The target is a WYL domain-containing protein from Paenibacillus, possibly a single domain of it.

Target sequence: MSIWVFRNDESSLYVRFKYDEQMVMKIREIPGRKWVSDKKIWLIPFTAESIQLLQTLFEGTKIYVDAVLMEECGLFNNEVHTQDHIPSYL

Starting nanobody, numbered sequentially rather than by an antibody scheme: QVQLVESGGGSVQAGGSLRLSCAASGQTEGIVVYGWFRQAPGKEREGVAALYWITGKTYYADSVKGRFTVSLDNAKNTVYLQMNSLKPEDTALYYCAARFGSSDGGLDPAKYNYWGQGTQVTVSA

Predicted structure:
Amino acid sequence: MSIWVFRNDESSLYVRFKYDEQMVMKIREIPGRKWVSDKKIWLIPFTAESIQLLQTLFEGTKIYVDAVLMEECGLFNNEVHTQDHIPSYL
Amino acid sequence: QVQLVESGGGSVQAGGSLRLSCAASGQTEGIVVYGWFRQAPGKEREGVAALYWITGKTYYADSVKGRFTVSLDNAKNTVYLQMNSLKPEDTALYYCAARFGSSDGGLDPAKYNYWGQGTQVTVSA
């Protein structure tokens, strides 16, 4: 199971994953989280506190972070994965 | 891994319409951009349309603006290319592509991670 994390706007990130009850229980522990039903995404605040909590709650889960977000933000640890590395450079 | 399967290609007379479909499966939660590309014999693959699906932002090649529309059915993980007012110069193998990143360059084929096998569109005079 994996989660994908992207920037939504100046104040929020969006998170996607295949539906899983335990993952939903985890993301509901993040203060300020929101479910956006028409796009089927979760929003969390773009803060150091929310990013740290996300990484703690999803320990053991593959976390993929958008390369643009990763370059703009140093709050993600080395254990996350950058899936947006575009292999056509190789 | 993402699998992309195109359908809806065929032969049509100039001025006609076709609707291409591309069903995405696998790790689709990571997809940020859907793209349509085409390649005619003896030519390089070119970007036709791109959809940044969260924002709804779209990009089109100048040659297809006003005639082609890209859209997404999120419930079916299926992206469409509606092609109207078709011309013989639209004849090509059309490819669906998907990209996991949010960076610019929606019409740049080098930026796409996953590709379908293509569906042929032939427009006769």
């Amino acid at each position: 199971m994996s989660i994908w994390v992207f920037r939504n706007d100046e104040s929020s990130l969006y998170v996607r994953f295949k539906y899983d009850e335990q993952m939903v229980m985890k993301i509901r522990e993040i203060p300020g989280r929101k479910w956006v039903s028409d796009k089927k995404i979760w929003l969390i605040p773009f803060t150091a506190e929310s990013i740290q909590l996300l990484q703690t709650l999803f320990e053991g889960t593959k976390i993929y972070v958008d390369a643009v977000l990763m370059e703009e933000c140093g709050l993600f640890n080395n254990e996350v994965h950058t899936q947006d590395h575009i292999p056509s450079y190789l | 891994q993402v699998q992309l399967v195109e359908s809806g290609g065929g032969s049509v007379q100039a001025g006609g319409s076709l609707r291409l479909s591309c069903a995405a499966s696998g790790q689709t939660e990571g997809i940020v951009v859907y793209g349509w590309f085409r390649q005619a014999p003896g030519k390089e693959r070119e970007g036709v349309a791109a959809l940044y699906w969260i924002t709804g932002k779209t990009y089109y090649a100048d040659s297809v603006k006003g005639r082609f529309t890209v859209s997404l059915d999120n419930a079916k993980n299926t992206v469409y290319l509606q092609m109207n007012s078709l011309k013989p110069e639209d004849t090509a193998l059309y490819y669906c592509a998907a990209r996991f990143g949010s960076s610019d360059g929606g019409l740049d084929p080098a930026k796409y991670n996953y590709w379908g096998q293509g569906t042929q569109v032939t427009v006769s005079a």

All structures and outcomes here are computed, and none comes from a binding assay.

## Mutant 1: E29→Y/F100→T

Carrying E29→Y/F100→T, the binder is predicted to bind far worse than the starting design. In CDR1, E29 lies against target W4, R16, F17 and K18 and forms a salt bridge with K18, while F100 in CDR3 rests on target Q83. The mutant has no reliable pose. Losing either the charge or the phenyl ring could be responsible.

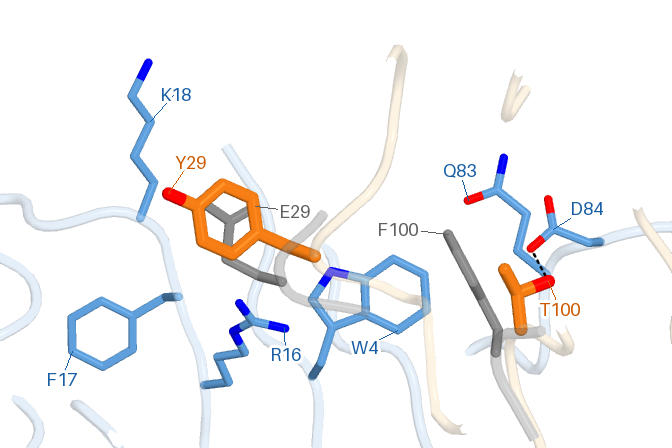
E29→Y/F100→T beside target W4, R16, F17, K18, Q83 and D84, with old side chains gray, new ones orange and target residues blue. The close-ups each come from a single predicted structure, whose polar contacts are dashed; the text follows the consensus of the predictions, so the two can differ.

## Mutant 2: E29→L

Predicted affinity after E29→L is greatly reduced, and again the binder cannot be placed with confidence. Neither leucine nor tyrosine can pair with target K18, which suggests that this basic patch needs the carboxylate. The starting design remains the best so far.

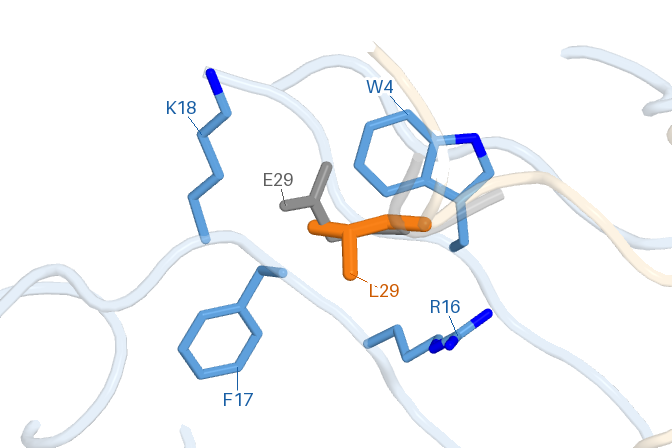
E29→L with target W4, R16, F17 and K18.

## Mutant 3: S103→L/A110→T

For S103→L/A110→T, both in CDR3, the predicted binding outlook is positive. S103 only grazes target V68, whereas leucine makes a hydrophobic contact with it. T110 brushes target I86, where alanine had no consistent partner, and binder N113 gains packing on target P87. The substitutions cannot be credited separately, and both are carried forward.

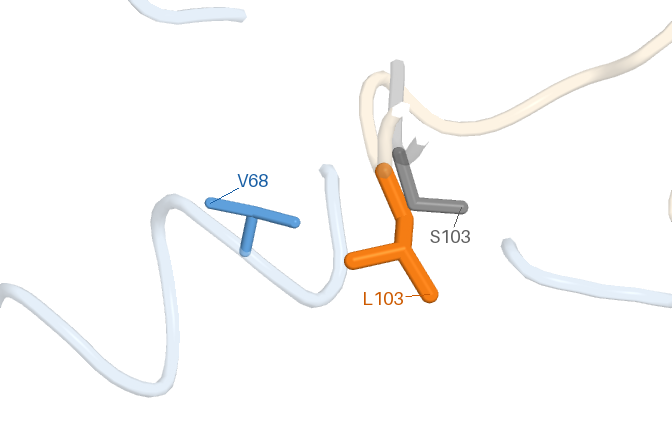
S103→L with target V68.

## Mutant 4: Q27→L/N113→V

Against the best design so far, Q27→L/N113→V is predicted to bind far worse. Q27 in CDR1 lies on target W4. N113 in CDR3 hydrogen-bonds to the backbone of target H85 and sits against I86 and P87. Valine cannot make that side-chain bond, but with both amides replaced and no dependable pose, the cause is unresolved.

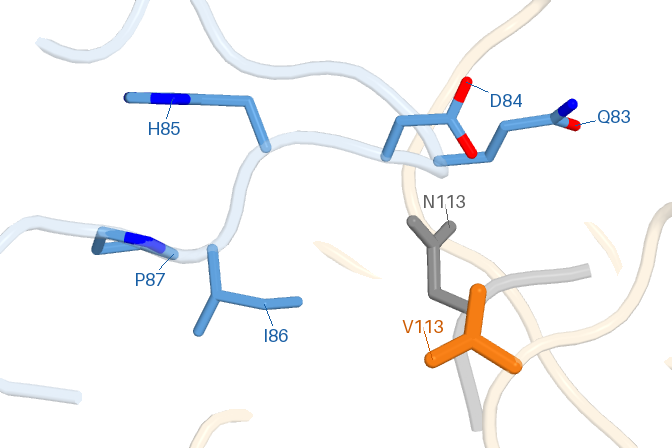
N113→V with target Q83 through P87.

## Mutant 5: G101→N

With G101→N in CDR3, the binder is expected to bind better than the best design so far. Glycine skims target F6, D66, Q83 and D84, and asparagine only brushes D66 and A67. Elsewhere, binder N113 gains a backbone hydrogen bond to target H85, and Y114 settles against the same histidine. Packing of Q27 on target W4 and of N113 on P87 is lost, as is the backbone bond from T28 to target R16. The benefit may come from repositioning the loop. N101 is kept.

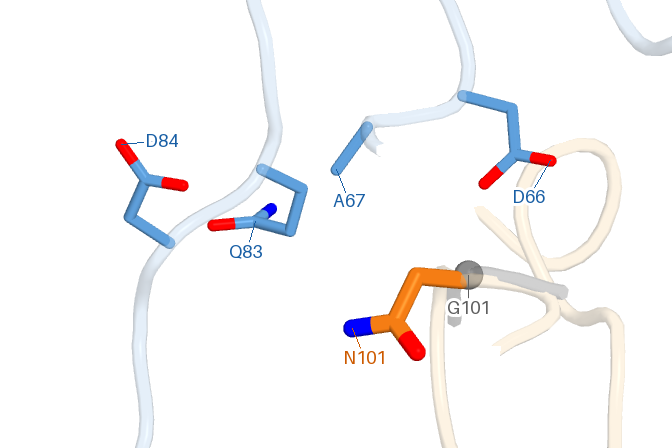
G101→N with target D66, A67, Q83 and D84.

## Mutant 6: Y112→K

Computed affinity after Y112→K is sharply reduced, and no convincing pose emerges. This CDR3 tyrosine has only slight contact with target I86 and P87, too little to explain the drop. Its ring may support the loop's shape in a way that a flexible, charged side chain cannot.

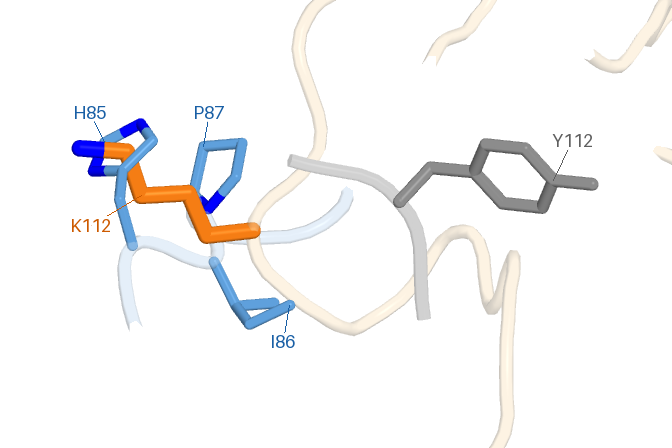
Y112→K overlaid on the earlier design's pose, with target H85, I86 and P87.

## Mutant 7: L103→S/P109→I

The modelled outlook for L103→S/P109→I is improved binding. Restoring serine reduces the contact with target V68 to a graze, and I109 in CDR3 lies against target Y89, as proline did. Binder N113 loses its backbone bond to target H85. These contacts do not explain the gain, although leucine at 103 is evidently dispensable here. Both substitutions are retained.

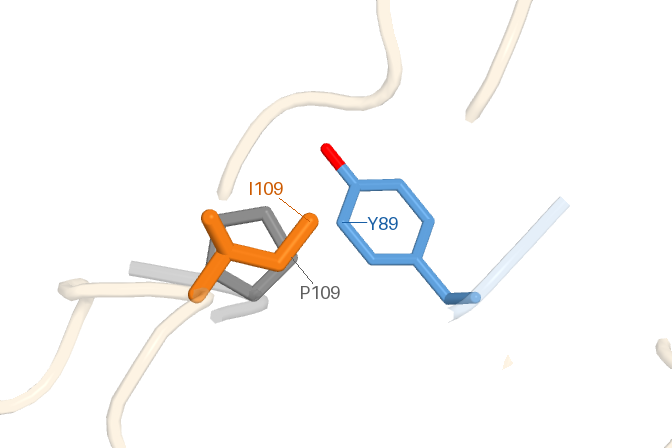
P109→I with target Y89.

## Mutant 8: F100→H

Compared with the best design so far, F100→H is predicted to bind far worse. Histidine contacts target W4 and Q83, just as phenylalanine does, but binder E29 loses its packing on W4. The smaller, more polar ring may be a poorer partner for the tryptophan, a reading also compatible with the earlier mutant containing threonine here.

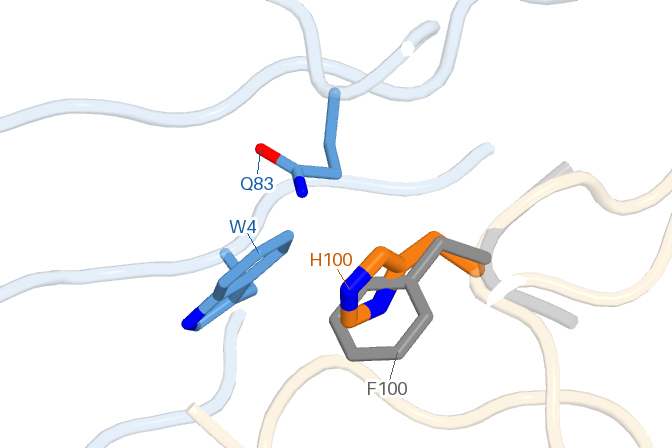
F100→H with target W4 and Q83.

## Mutant 9: G30→V/Y112→D

Carrying G30→V/Y112→D, the binder is predicted to bind far worse and has no well-defined pose. G30 in CDR1 lightly touches target W4 and F6, so valine might crowd them or strain the loop. However, replacing Y112 with a charged residue was already costly on its own, and the effect of valine remains unknown.

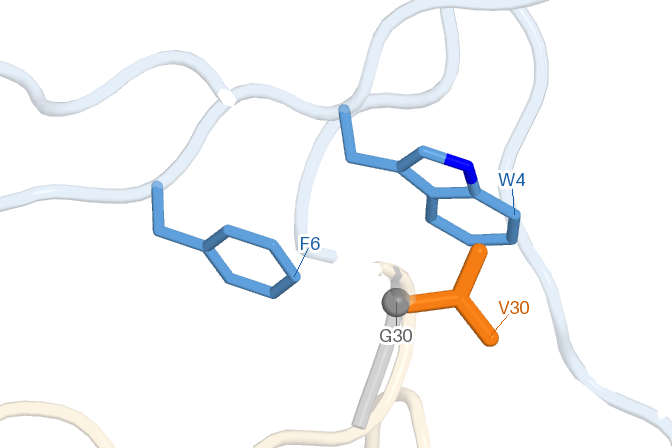
G30→V overlaid on the earlier design's pose, with target W4 and F6.

## Mutant 10: V32→A

Expected affinity after V32→A is reduced. This CDR1 valine packs against target F6, which alanine scarcely reaches. CDR2 rearranges its contacts: binder W53 and I54 both meet F6, W53 exchanges target K39 for I41, and I54 leaves I41. The new packing apparently does not replace the hydrophobic cover that valine provides.

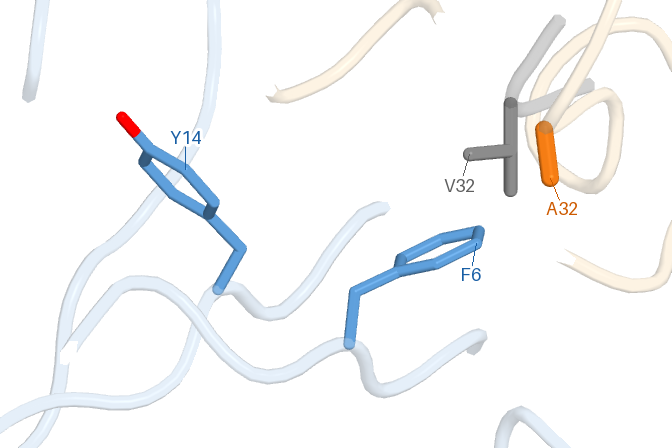
V32→A with target F6 and Y14.

## Mutant 11: W53→D

For W53→D in CDR2, the predicted binding outlook is negative. Tryptophan lies against target R16 and K39. Aspartate gives up that packing for a salt bridge with R16, and binder framework residue N74 loses its hydrogen bond to the K39 backbone. A broad ring seems to suit these long basic side chains better than a short acid does.

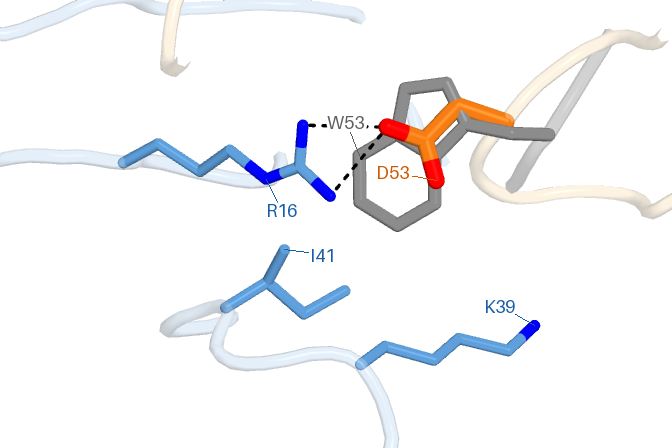
W53→D with target R16, K39 and I41.

## Mutant 12: T28→Y/Y112→F

The T28→Y/Y112→F mutant is modelled as a weaker binder than the best design so far. T28 in CDR1 grazes target R16, whereas tyrosine rests on K18. F112 keeps the faint contact with target I86 and P87. Binder W53 gains target I41, I54 trades I41 for F6, and N74 loses its bond to K39. Either the added bulk at 28 or the missing hydroxyl at 112 may be responsible.

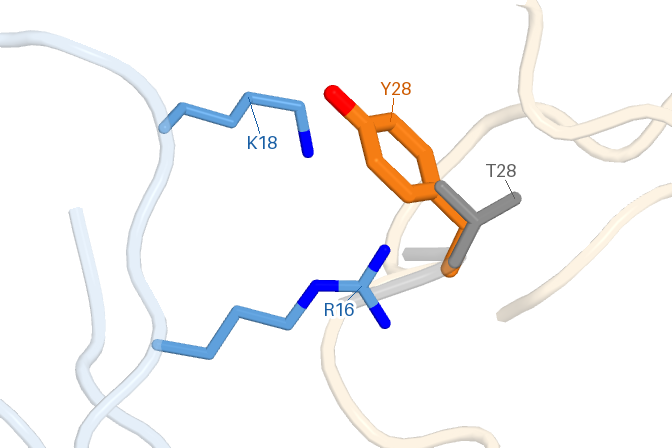
T28→Y with target R16 and K18.

## Mutant 13: S102→Q

With S102→Q in CDR3, the binder is predicted to bind worse. Serine hydrogen-bonds to target D66 through both its backbone and its hydroxyl. Glutamine keeps the backbone bond, packs against target F6, R7 and D66, and bonds to the R7 backbone. The broader contact appears not to compensate for losing a short, well-placed donor to the D66 carboxylate.

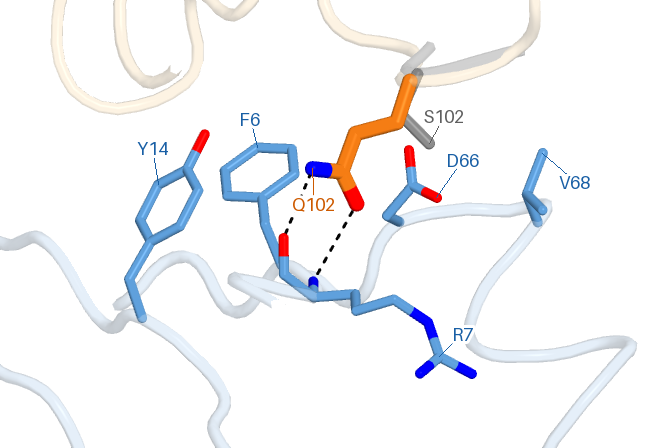
S102→Q with target F6, R7, Y14, D66 and V68.

## Mutant 14: S102→D/N113→T

Predicted affinity after S102→D/N113→T is greatly reduced, with no trustworthy pose. Aspartate would put a negative charge beside target D66 in place of serine's hydrogen bond. Threonine may be too short to reach the target H85 backbone as asparagine does. Both explanations are plausible, and this mutant cannot separate them.

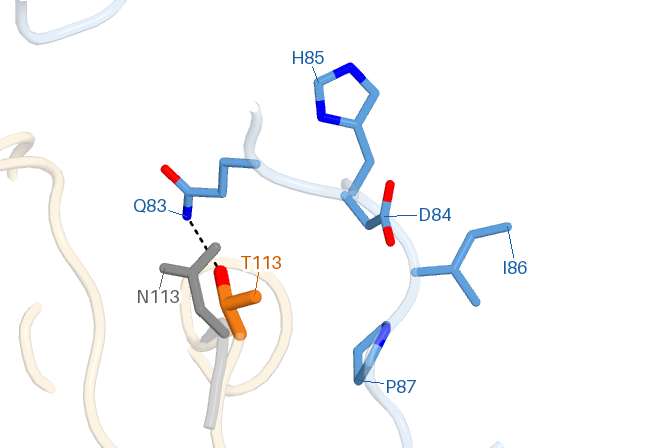
N113→T with target Q83 through P87.

## Mutant 15: I109→F/T110→V

The computed binding outlook for I109→F/T110→V is neutral. Phenylalanine packs on target L90 instead of Y89, valine loses threonine's slight contact with I86, and binder N113 regains its backbone bond to target H85. This stretch of CDR3 seems tolerant, although opposing effects could cancel. Neither substitution is kept.

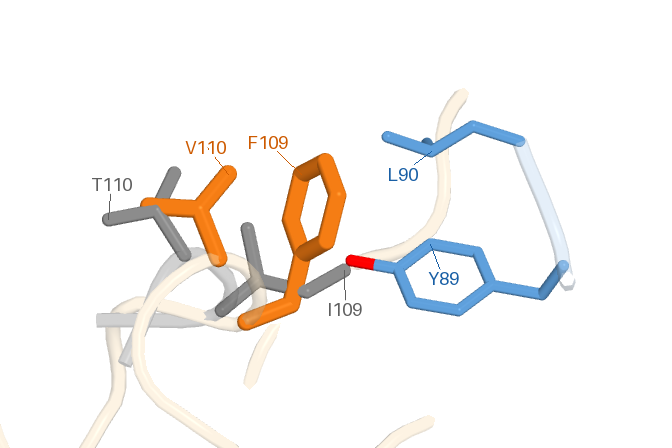
I109→F/T110→V with target Y89 and L90.

## Mutant 16: I109→W

Against the best design so far, I109→W is predicted to bind better. Isoleucine lies on target Y89, whereas tryptophan has no persistent target contact. In CDR2, binder W53 gains a hydrogen bond to target Y14 and packing on Y14 and I41, while I54 leaves I41. Any benefit therefore seems indirect, and the contacts do not reveal how it arises. W109 is kept.

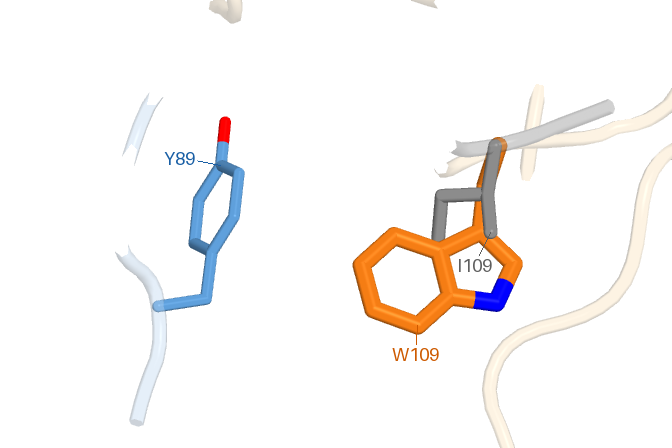
I109→W with target Y89.

## Resulting design and target preferences

The best design overall is mutant 16, which differs from the start by G101→N/P109→W/A110→T. It is predicted to bind far better than the starting nanobody, and its interface is modelled with confidence.

Final sequence: QVQLVESGGGSVQAGGSLRLSCAASGQTEGIVVYGWFRQAPGKEREGVAALYWITGKTYYADSVKGRFTVSLDNAKNTVYLQMNSLKPEDTALYYCAARFNSSDGGLDWTKYNYWGQGTQVTVSA

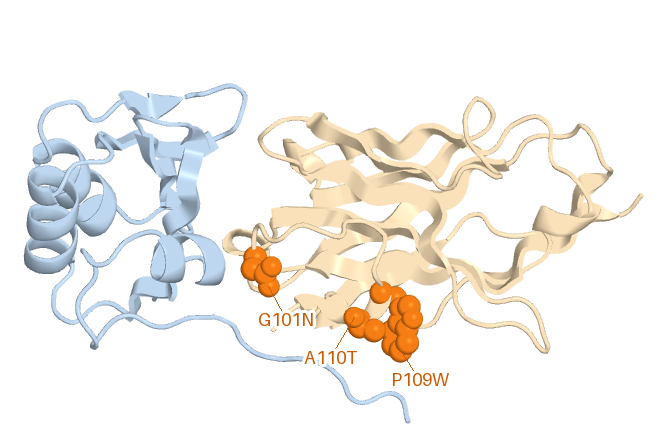
The final complex, with the target pale blue, the binder pale orange and side chains that differ from the start as orange spheres.

In CDR1, the predictions favor glutamate at binder position 29, paired with target K18 beside W4 and R16, and valine rather than alanine at 32 to cover target F6. In CDR2, they favor a large aromatic at 53, spanning target Y14, R16, K39 and I41. Binder I54 and N74, never varied, hydrogen-bond to K39.

In CDR3, the predictions favor phenylalanine at 100 against target W4 and Q83, a small hydroxyl at 102 for D66, and tyrosine at 112 despite its slight contact. N113 bonds to target H85 and appears worth keeping, although it was replaced only in double mutants. Binder Y114 and W115 extend this edge over target Q83, H85 and P87. Asparagine at 101 and tryptophan at 109 are favored despite making little or no direct contact.

The predictions argue against removing the charge at 29, shrinking 32, placing an acid at 53, making 100 more polar, lengthening 102 or introducing a charge at 112. At 53 and 102, a new salt bridge or broader packing does not make up for the original fit.